Mutating a minibinder against an arginine-rich site on a DUF3562 protein

An arginine on one of the target's helices stood out in the starting complex, held between an aspartate and a glutamate of the binder. The target was a DUF3562 domain-containing protein from Streptomycetaceae, and the binder was a helical miniprotein of 83 residues. All the structures and binding effects described here were computed, and none was measured.

Target sequence: MTSTDPADILRAPSITEDEIAELLALRGKTARVSDAFLVRLAAHLAKAEAEGVINPARHFAEYLGVQRPAVLVYMRIIRNRSRSLGLTRH

Starting binder: PSALERAFFSRLREEGTPASRAVLESIERDGELRELVLDKIRKLEESGVSPEEIGRLVSSKLEAARPEHPLRDFFVAFADLPS

Computed backbone of the complex, before any changes:
């Protein structure tokens, strides 16, 4: 209970290669942070968290080919976006 | 504050554009974003980036940012710098 199983620490997101390619297509084609990219990434991050992935930002940095801090910024933008959407009655 | 931190913020203030002002205000208003930026600056310092170099990086990323999403583009681009 206090010890950590190495296999649990190493658990990777279940995202597939096709899903990673879709994220890359949404991200790289416009060279910018689009709403479509953020929505899709948010869904995958939430799924990874629900699956018990401990450090999802590290995994997604590898999938997207970016530095880990960039994923942390994406996560910050997603959080602000989600709150804004909730405040606008939708 | 480190020499790199001072250079980063001095360059944003010197730019004097609506985009640079918005970036500064976002860092002031959002403590989590501020910590991400400061951590990145620390990493760049560890990698040997000079105060002159970080000033040029700030100006470059501000110029590359699109008018529709200046804050998103700047912070992502800065965070994605190699370190």
């Amino acid at each position: 209970m206090t010890s950590t199983d190495p296999a649990d620490i190493l658990r990777a997101p279940s995202i597939t290669e096709d899903e990673i390619a879709e994220l890359l297509a949404l991200r790289g084609k416009t060279a910018r942070v689009s709403d479509a990219f953020l929505v899709r990434l948010a869904a995958h991050l939430a799924k990874a968290e629900a699956e018990g992935v401990i450090n999802p930002a590290r995994h997604f940095a590898e999938y997207l080919g970016v530095q880990r801090p960039a994923v942390l910024v994406y996560m910050r933008i997603i959080r602000n976006r989600s709150r804004s959407l909730g405040l606008t009655r939708h | 504050p480190s020499a790199l931190e001072r250079a980063f913020f001095s360059r944003l203030r010197e730019e004097g554009t609506p985009a640079s002002r918005a970036v500064l205000e976002s860092i002031e208003r959002d403590g989590e974003l501020r910590e991400l930026v400061l951590d990145k600056i620390r990493k760049l310092e560890e990698s040997g980036v000079s105060p002159e170099e970080i000033g040029r990086l700030v100006s470059s990323k501000l110029e590359a940012a699109r008018p529709e999403h200046p804050l998103r583009d700047f912070f992502v681009a800065f965070a994605d710098l190699p370190s």

That arginine was the target's Arg76, and its partners were the binder's Asp30 and Glu32. Binder residues Leu36, Val76 and Ala79 covered a hydrophobic patch that included the target's Val33, Pro69, Leu72, Val73 and Tyr74, with more arginines around its edge. Each mutant below was made from the best design so far, called the parent, and compared with it.

The first mutant changed Arg66 to Ser, in a binder loop where the arginine lay against the target's Arg32. The predicted effect on binding was positive, and this mutant became the parent. Serine still touched Arg32, while the binder's Asp73 gained contact with that residue and a hydrogen bond to the target backbone at Val33. Removing a positive charge from beside another probably let this edge settle closer.

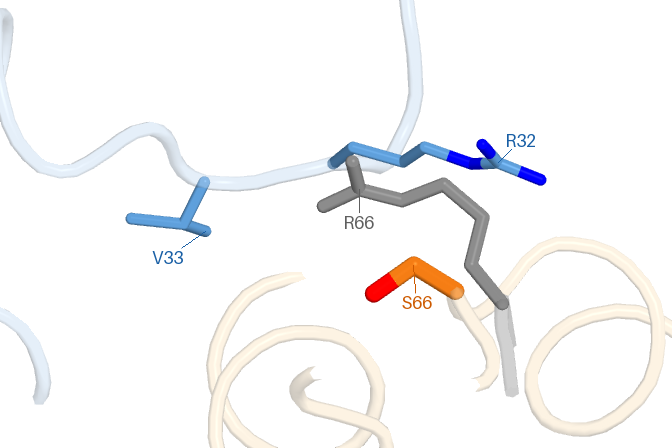
Arg66 to Ser, with the old side chain in gray, the new one in orange, and the target's Arg32 and Val33 in blue. Throughout, dashed lines are the polar contacts of just the one model drawn; the text goes by what most predictions agree on, which may be fewer bonds.

Next, Pro67 to Glu was paired with Pro82 to Tyr. These binder loop prolines only grazed the target's Arg32 and Gln67, respectively. Together the mutations were predicted to disfavor binding strongly, and they were dropped. The mutant could not be placed reliably on the target, so no contacts explain the loss. Proline restricts the backbone, and one or both may have helped hold the binder's shape.

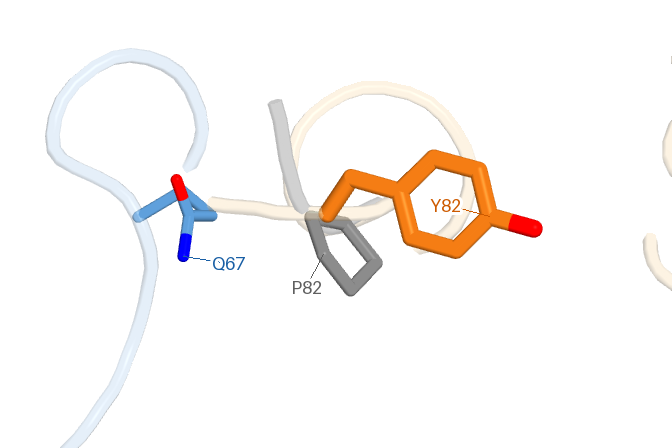
Pro82 to Tyr near the target's Gln67, with the mutant laid onto the parent's pose.

Another pair was Asp73 to Ser and Pro82 to Asp. Asp73, in the binder's fifth helix, touched the target's Arg32 and bonded to the Val33 backbone, while Pro82 brushed the target's Gln67. When binding was modelled, the pair hurt it badly, and the parent stayed. Again no trustworthy pose emerged. Serine may be too short for the backbone bond, but the loss of the proline could equally be responsible.

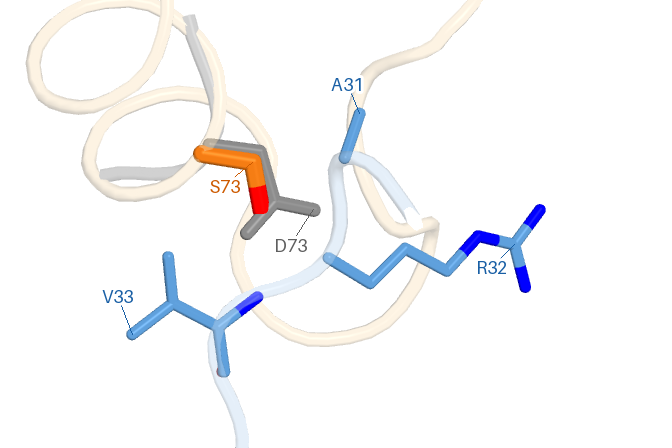
Asp73 to Ser, laid onto the parent's pose beside the target's Ala31, Arg32 and Val33.

Arg72 to Gln altered a busy position in the same helix. The arginine bonded to the target's Val33 backbone, leaned on Val33, Leu38 and Ile77, and formed a salt bridge with Asp35, all while sitting near the target's Arg81. The mutant was predicted to be better able to bind, and it became the parent. Glutamine kept the backbone bond and the contacts with Val33 and Ile77, and it hydrogen-bonded to Arg81. Turning a repulsion into an attraction apparently outweighed the lost salt bridge.

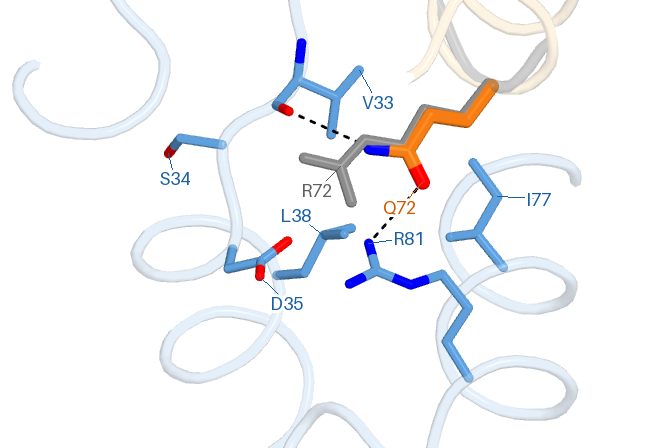
Arg72 to Gln among the target's Val33, Asp35, Leu38, Ile77 and Arg81.

Glu32 to Gln removed a charge from the binder's third helix, where the glutamate had formed salt bridges with the target's Arg76 and Arg79. The mutant kept about the same predicted affinity and was not carried forward. Glutamine lay along Arg76 and hydrogen-bonded to it, and the binder's Asp30 picked up a bond to the target's Asn80. These may have made up for the missing charge.

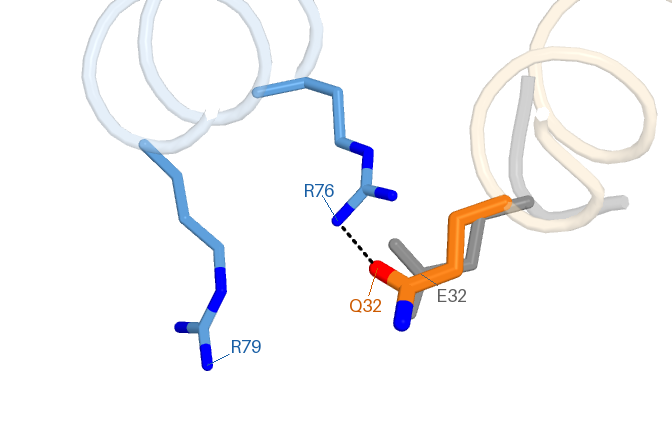
Glu32 to Gln beside the target's Arg76 and Arg79.

His69 to Asp came together with Gln72 to Phe. The binder's loop histidine had only skimmed the target's Asp35 and Arg81, whereas the glutamine bonded to Arg81 and the Val33 backbone. The computed effect on binding was strongly negative, so neither was kept. Asp69 made a salt bridge with Arg81, and Phe72 rested on the target's Ile77 and Arg81 but lost Val33. A bulky ring unable to make glutamine's hydrogen bonds is a plausible cause, although neither mutation was tested alone.

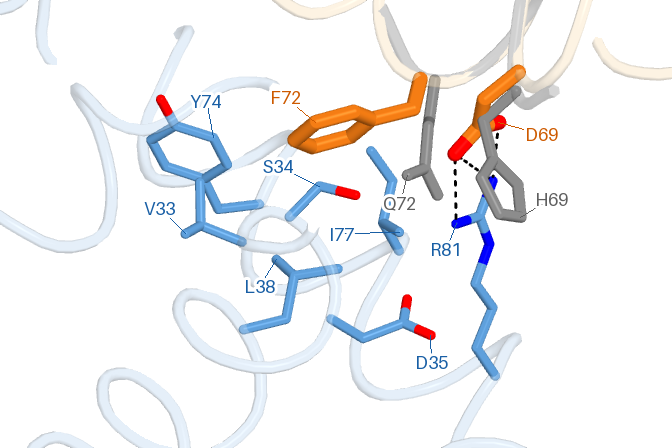
Gln72 to Phe and His69 to Asp, with target residues including Val33, Asp35, Ile77 and Arg81.

Asp30 to Glu lengthened the binder loop residue that formed a salt bridge with the target's Arg76. Its predicted influence on binding was neutral, and the parent stood. Glutamate kept the bridge and lay against Arg76, but the binder's Glu32 no longer packed there, and Gln72 eased off the target's Val33. The gains and losses seem to have cancelled.

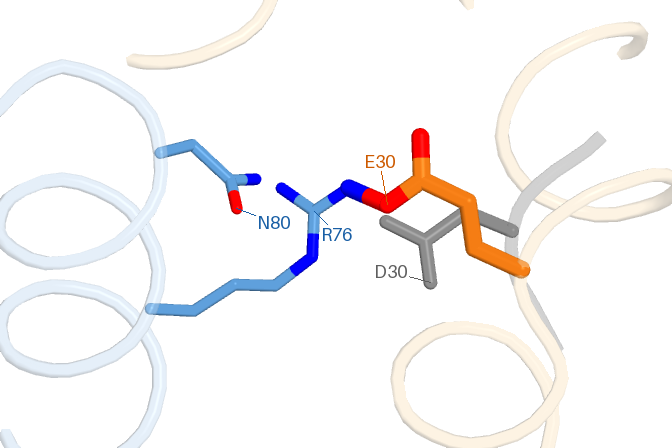
Asp30 to Glu beside the target's Arg76 and Asn80.

Asp73 to Gln replaced the binder residue that touched the target's Arg32 and bonded to the Val33 backbone. In the calculations this hurt binding, and aspartate was retained. Glutamine rested against the target's Ala31 and Arg32 without making the backbone bond, and the binder's Val76 lost contact with Val33. A short, negative side chain probably suits a spot between backbone and arginine better than a longer, neutral one.

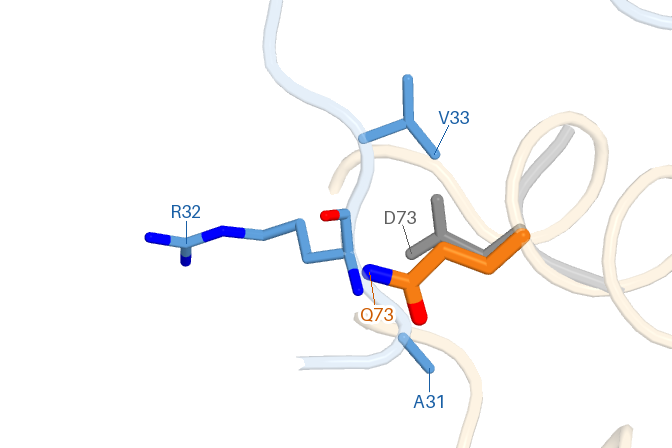
Asp73 to Gln beside the target's Ala31, Arg32 and Val33.

Further along the binder's fifth helix, Asp80 to Asn changed a residue that sat on the target's Val66 and Ala70 and bonded to the Gln67 backbone. The mutant was expected to bind about as well as the parent, which stayed in place. Asparagine made the same contacts, suggesting that size and hydrogen bonding mattered more here than charge.

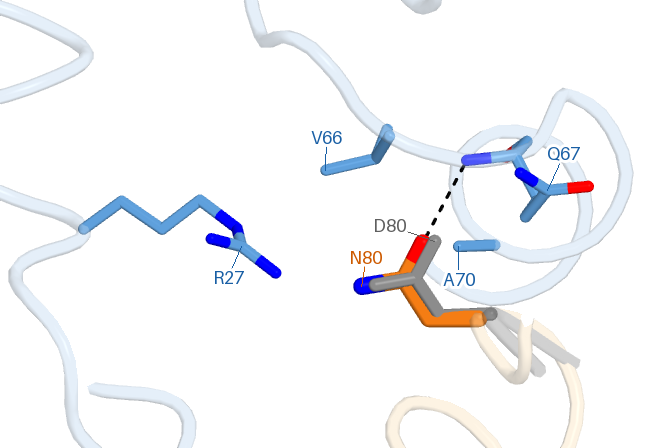
Asp80 to Asn among the target's Arg27, Val66, Gln67 and Ala70.

Asp80 to Asn was then combined with Ser26 to Ala, at a position in the binder's second helix with no lasting target contact. Predicted affinity was essentially unchanged, and the pair was set aside. Ala26 stayed out of the interface, and Asn80 again stood in for aspartate. Elsewhere the binder's Leu33 met the target's Arg76 while Gln72 lost its packing against Val33, apparently an even trade.

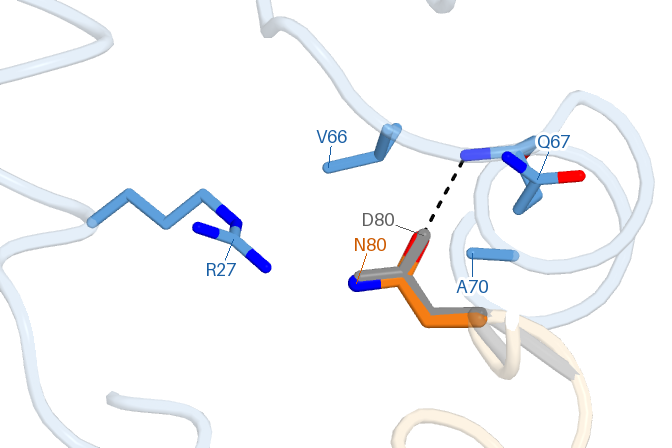
Asp80 to Asn in the double mutant, with the target's Arg27, Val66, Gln67 and Ala70.

Lys43 to Ala and Leu71 to Ala trimmed side chains in the binder's third helix and a loop, neither in regular contact with the target. The modelled effect on binding was positive, and both passed into the new parent. The alanines made no steady contact either, but the interface shifted. The binder's Asp30 bonded to the target's Asn80, Lys40 reached Pro69, and Ala79 took over from Val76 against Val73, while Glu32 lost its bridge to Arg79. Smaller side chains may have let the helices reseat, though the benefit cannot be assigned to either mutation.

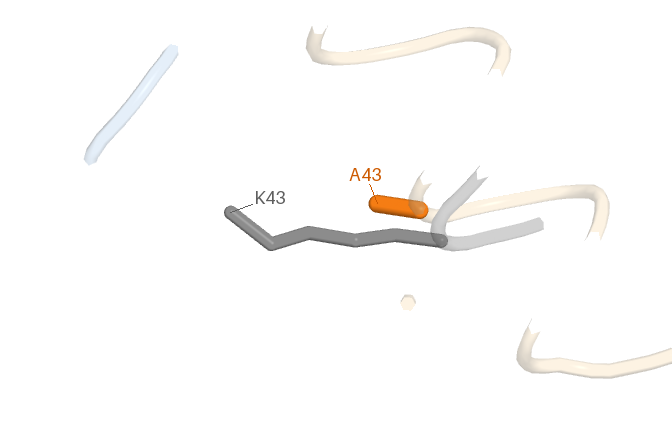
Lys43 to Ala, with no target residue near enough to be drawn.

Ser26 to Ala returned alongside His69 to Arg. The serine was still clear of the target, and the histidine lay just within reach of the target's Asp35 and Arg81. The pair had a neutral influence on predicted binding and was not kept. Ala26 made no regular contact, and Arg69 pressed against Arg81 despite their like charges. The added contact may have offset the repulsion.

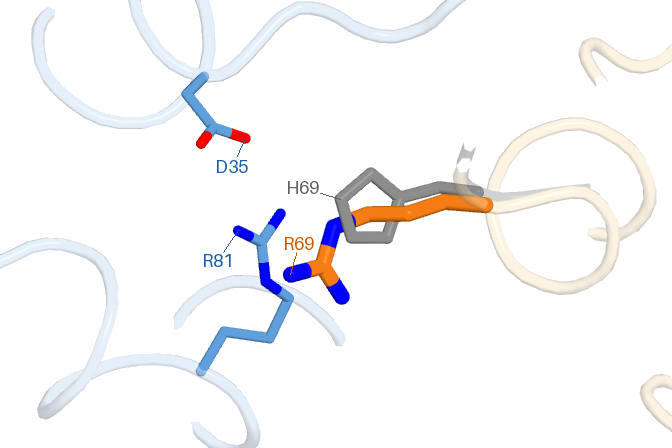
His69 to Arg beside the target's Asp35 and Arg81.

Glu32 to His put a ring in place of the binder acid that lay along the target's Arg76 and paired with its charge. This was computed to hurt binding severely, and the parent was retained. His32 turned up against the target's Ala31 and Val66, across the site, and the binder's Lys40 and Gln72 lost their packing on Pro69 and Val33. That suggests the whole binder had shifted, perhaps because histidine was a poor partner for Arg76.

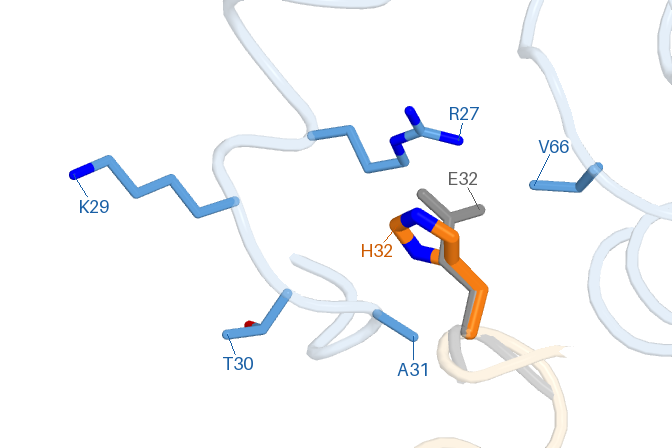
Glu32 to His near the target's Arg27, Ala31 and Val66, with the parent laid onto the mutant's pose.

Glu32 to Asp shortened that same partner of the target's Arg76 while preserving its charge. The mutant was predicted to be just as able to bind, and glutamate stayed. Aspartate kept both the contact and the salt bridge. Since glutamine had also been tolerated, the position seemed to need a side-chain oxygen for Arg76 more than a particular length or charge.

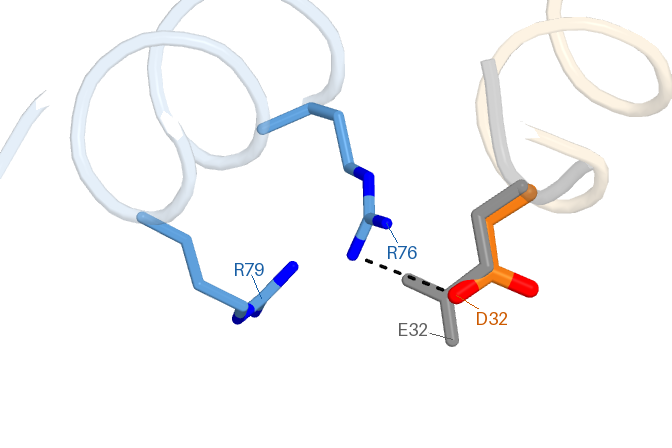
Glu32 to Asp beside the target's Arg76 and Arg79.

Asp80 to Asn was tried again in the current parent, where the aspartate had added a salt bridge with the target's Arg27 to its earlier contacts. The mutant held its computed affinity and was not adopted. Asparagine gave up that bridge but kept the rest, and the binder's Glu68 paired with the target's Arg32, possibly in compensation.

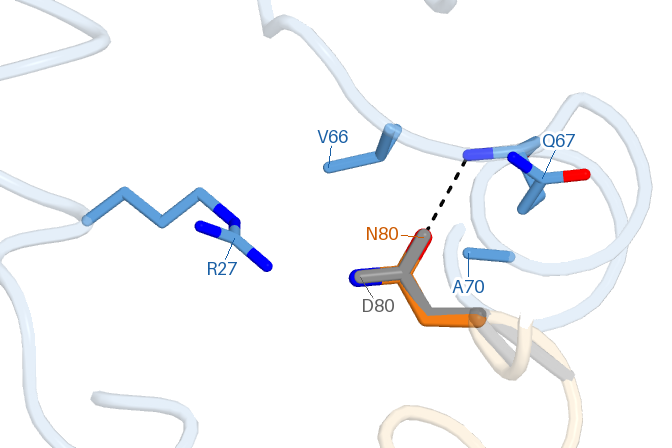
Asp80 to Asn with the target's Arg27, Val66, Gln67 and Ala70 around it.

Gln72 to Asp placed an acid where the binder's glutamine touched the target's Val33 and Ile77 and bonded to Arg81 and the Val33 backbone. The predicted effect was neutral, so glutamine remained. Aspartate let go of Val33, stayed on Ile77 and formed a salt bridge with Arg81, to which the binder's His69 now also bonded. Closer engagement of Arg81 probably balanced the lost backbone bond.

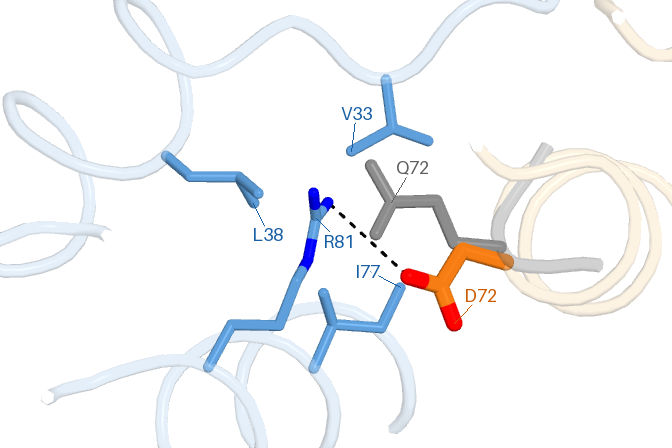
Gln72 to Asp among the target's Val33, Leu38, Ile77 and Arg81.

Phe75 to Met changed a residue in the binder's fifth helix that made only glancing contact with the target's Val73. It was predicted neither to favor nor to disfavor binding, and was not kept. Methionine touched Val73 just as lightly, so either hydrophobic side chain seemed adequate.

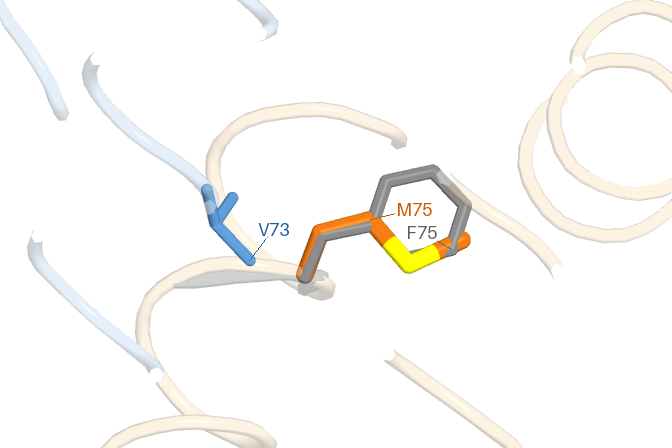
Phe75 to Met near the target's Val73.

The best design of the series carried Arg66 to Ser, Arg72 to Gln, Lys43 to Ala and Leu71 to Ala. Its predicted binding was far better than that of the starting binder, and its interface was modelled with confidence.

Final binder: PSALERAFFSRLREEGTPASRAVLESIERDGELRELVLDKIRALEESGVSPEEIGRLVSSKLEAASPEHPAQDFFVAFADLPS

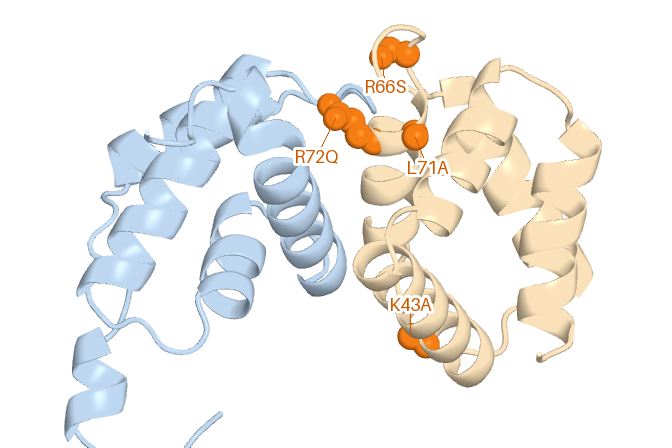
The final complex, with the target in pale blue, the binder in pale orange, and side chains that differ from the start as orange spheres.

Against this target, the predictions favored a hydrophobic center ringed by oxygen-bearing side chains. The binder's Leu36, Val76 and Ala79 covered the central patch, with Lys40 on the target's Pro69, although none of these was varied. Facing the target's Arg76, binder position 30 accepted either acid, and position 32 accepted Glu, Asp or Gln. Position 72 suited Gln or Asp, each able to engage the target's Arg81. Hydrogen bonds to the target backbone came from Asp at 73 and from Asp or Asn at 80. A small polar residue was favored at 66, as were alanines at 43 and 71 when introduced together.

The predictions argued against arginine at binder positions 66 and 72, where it faced target arginines, though it was tolerated at 69. They also disfavored His at 32 and Gln at 73. Phe at 72 with Asp at 69, Ser at 73, and replacements for the prolines at 67 and 82 all deserve caution, with the caveat that each was seen only in a double mutant.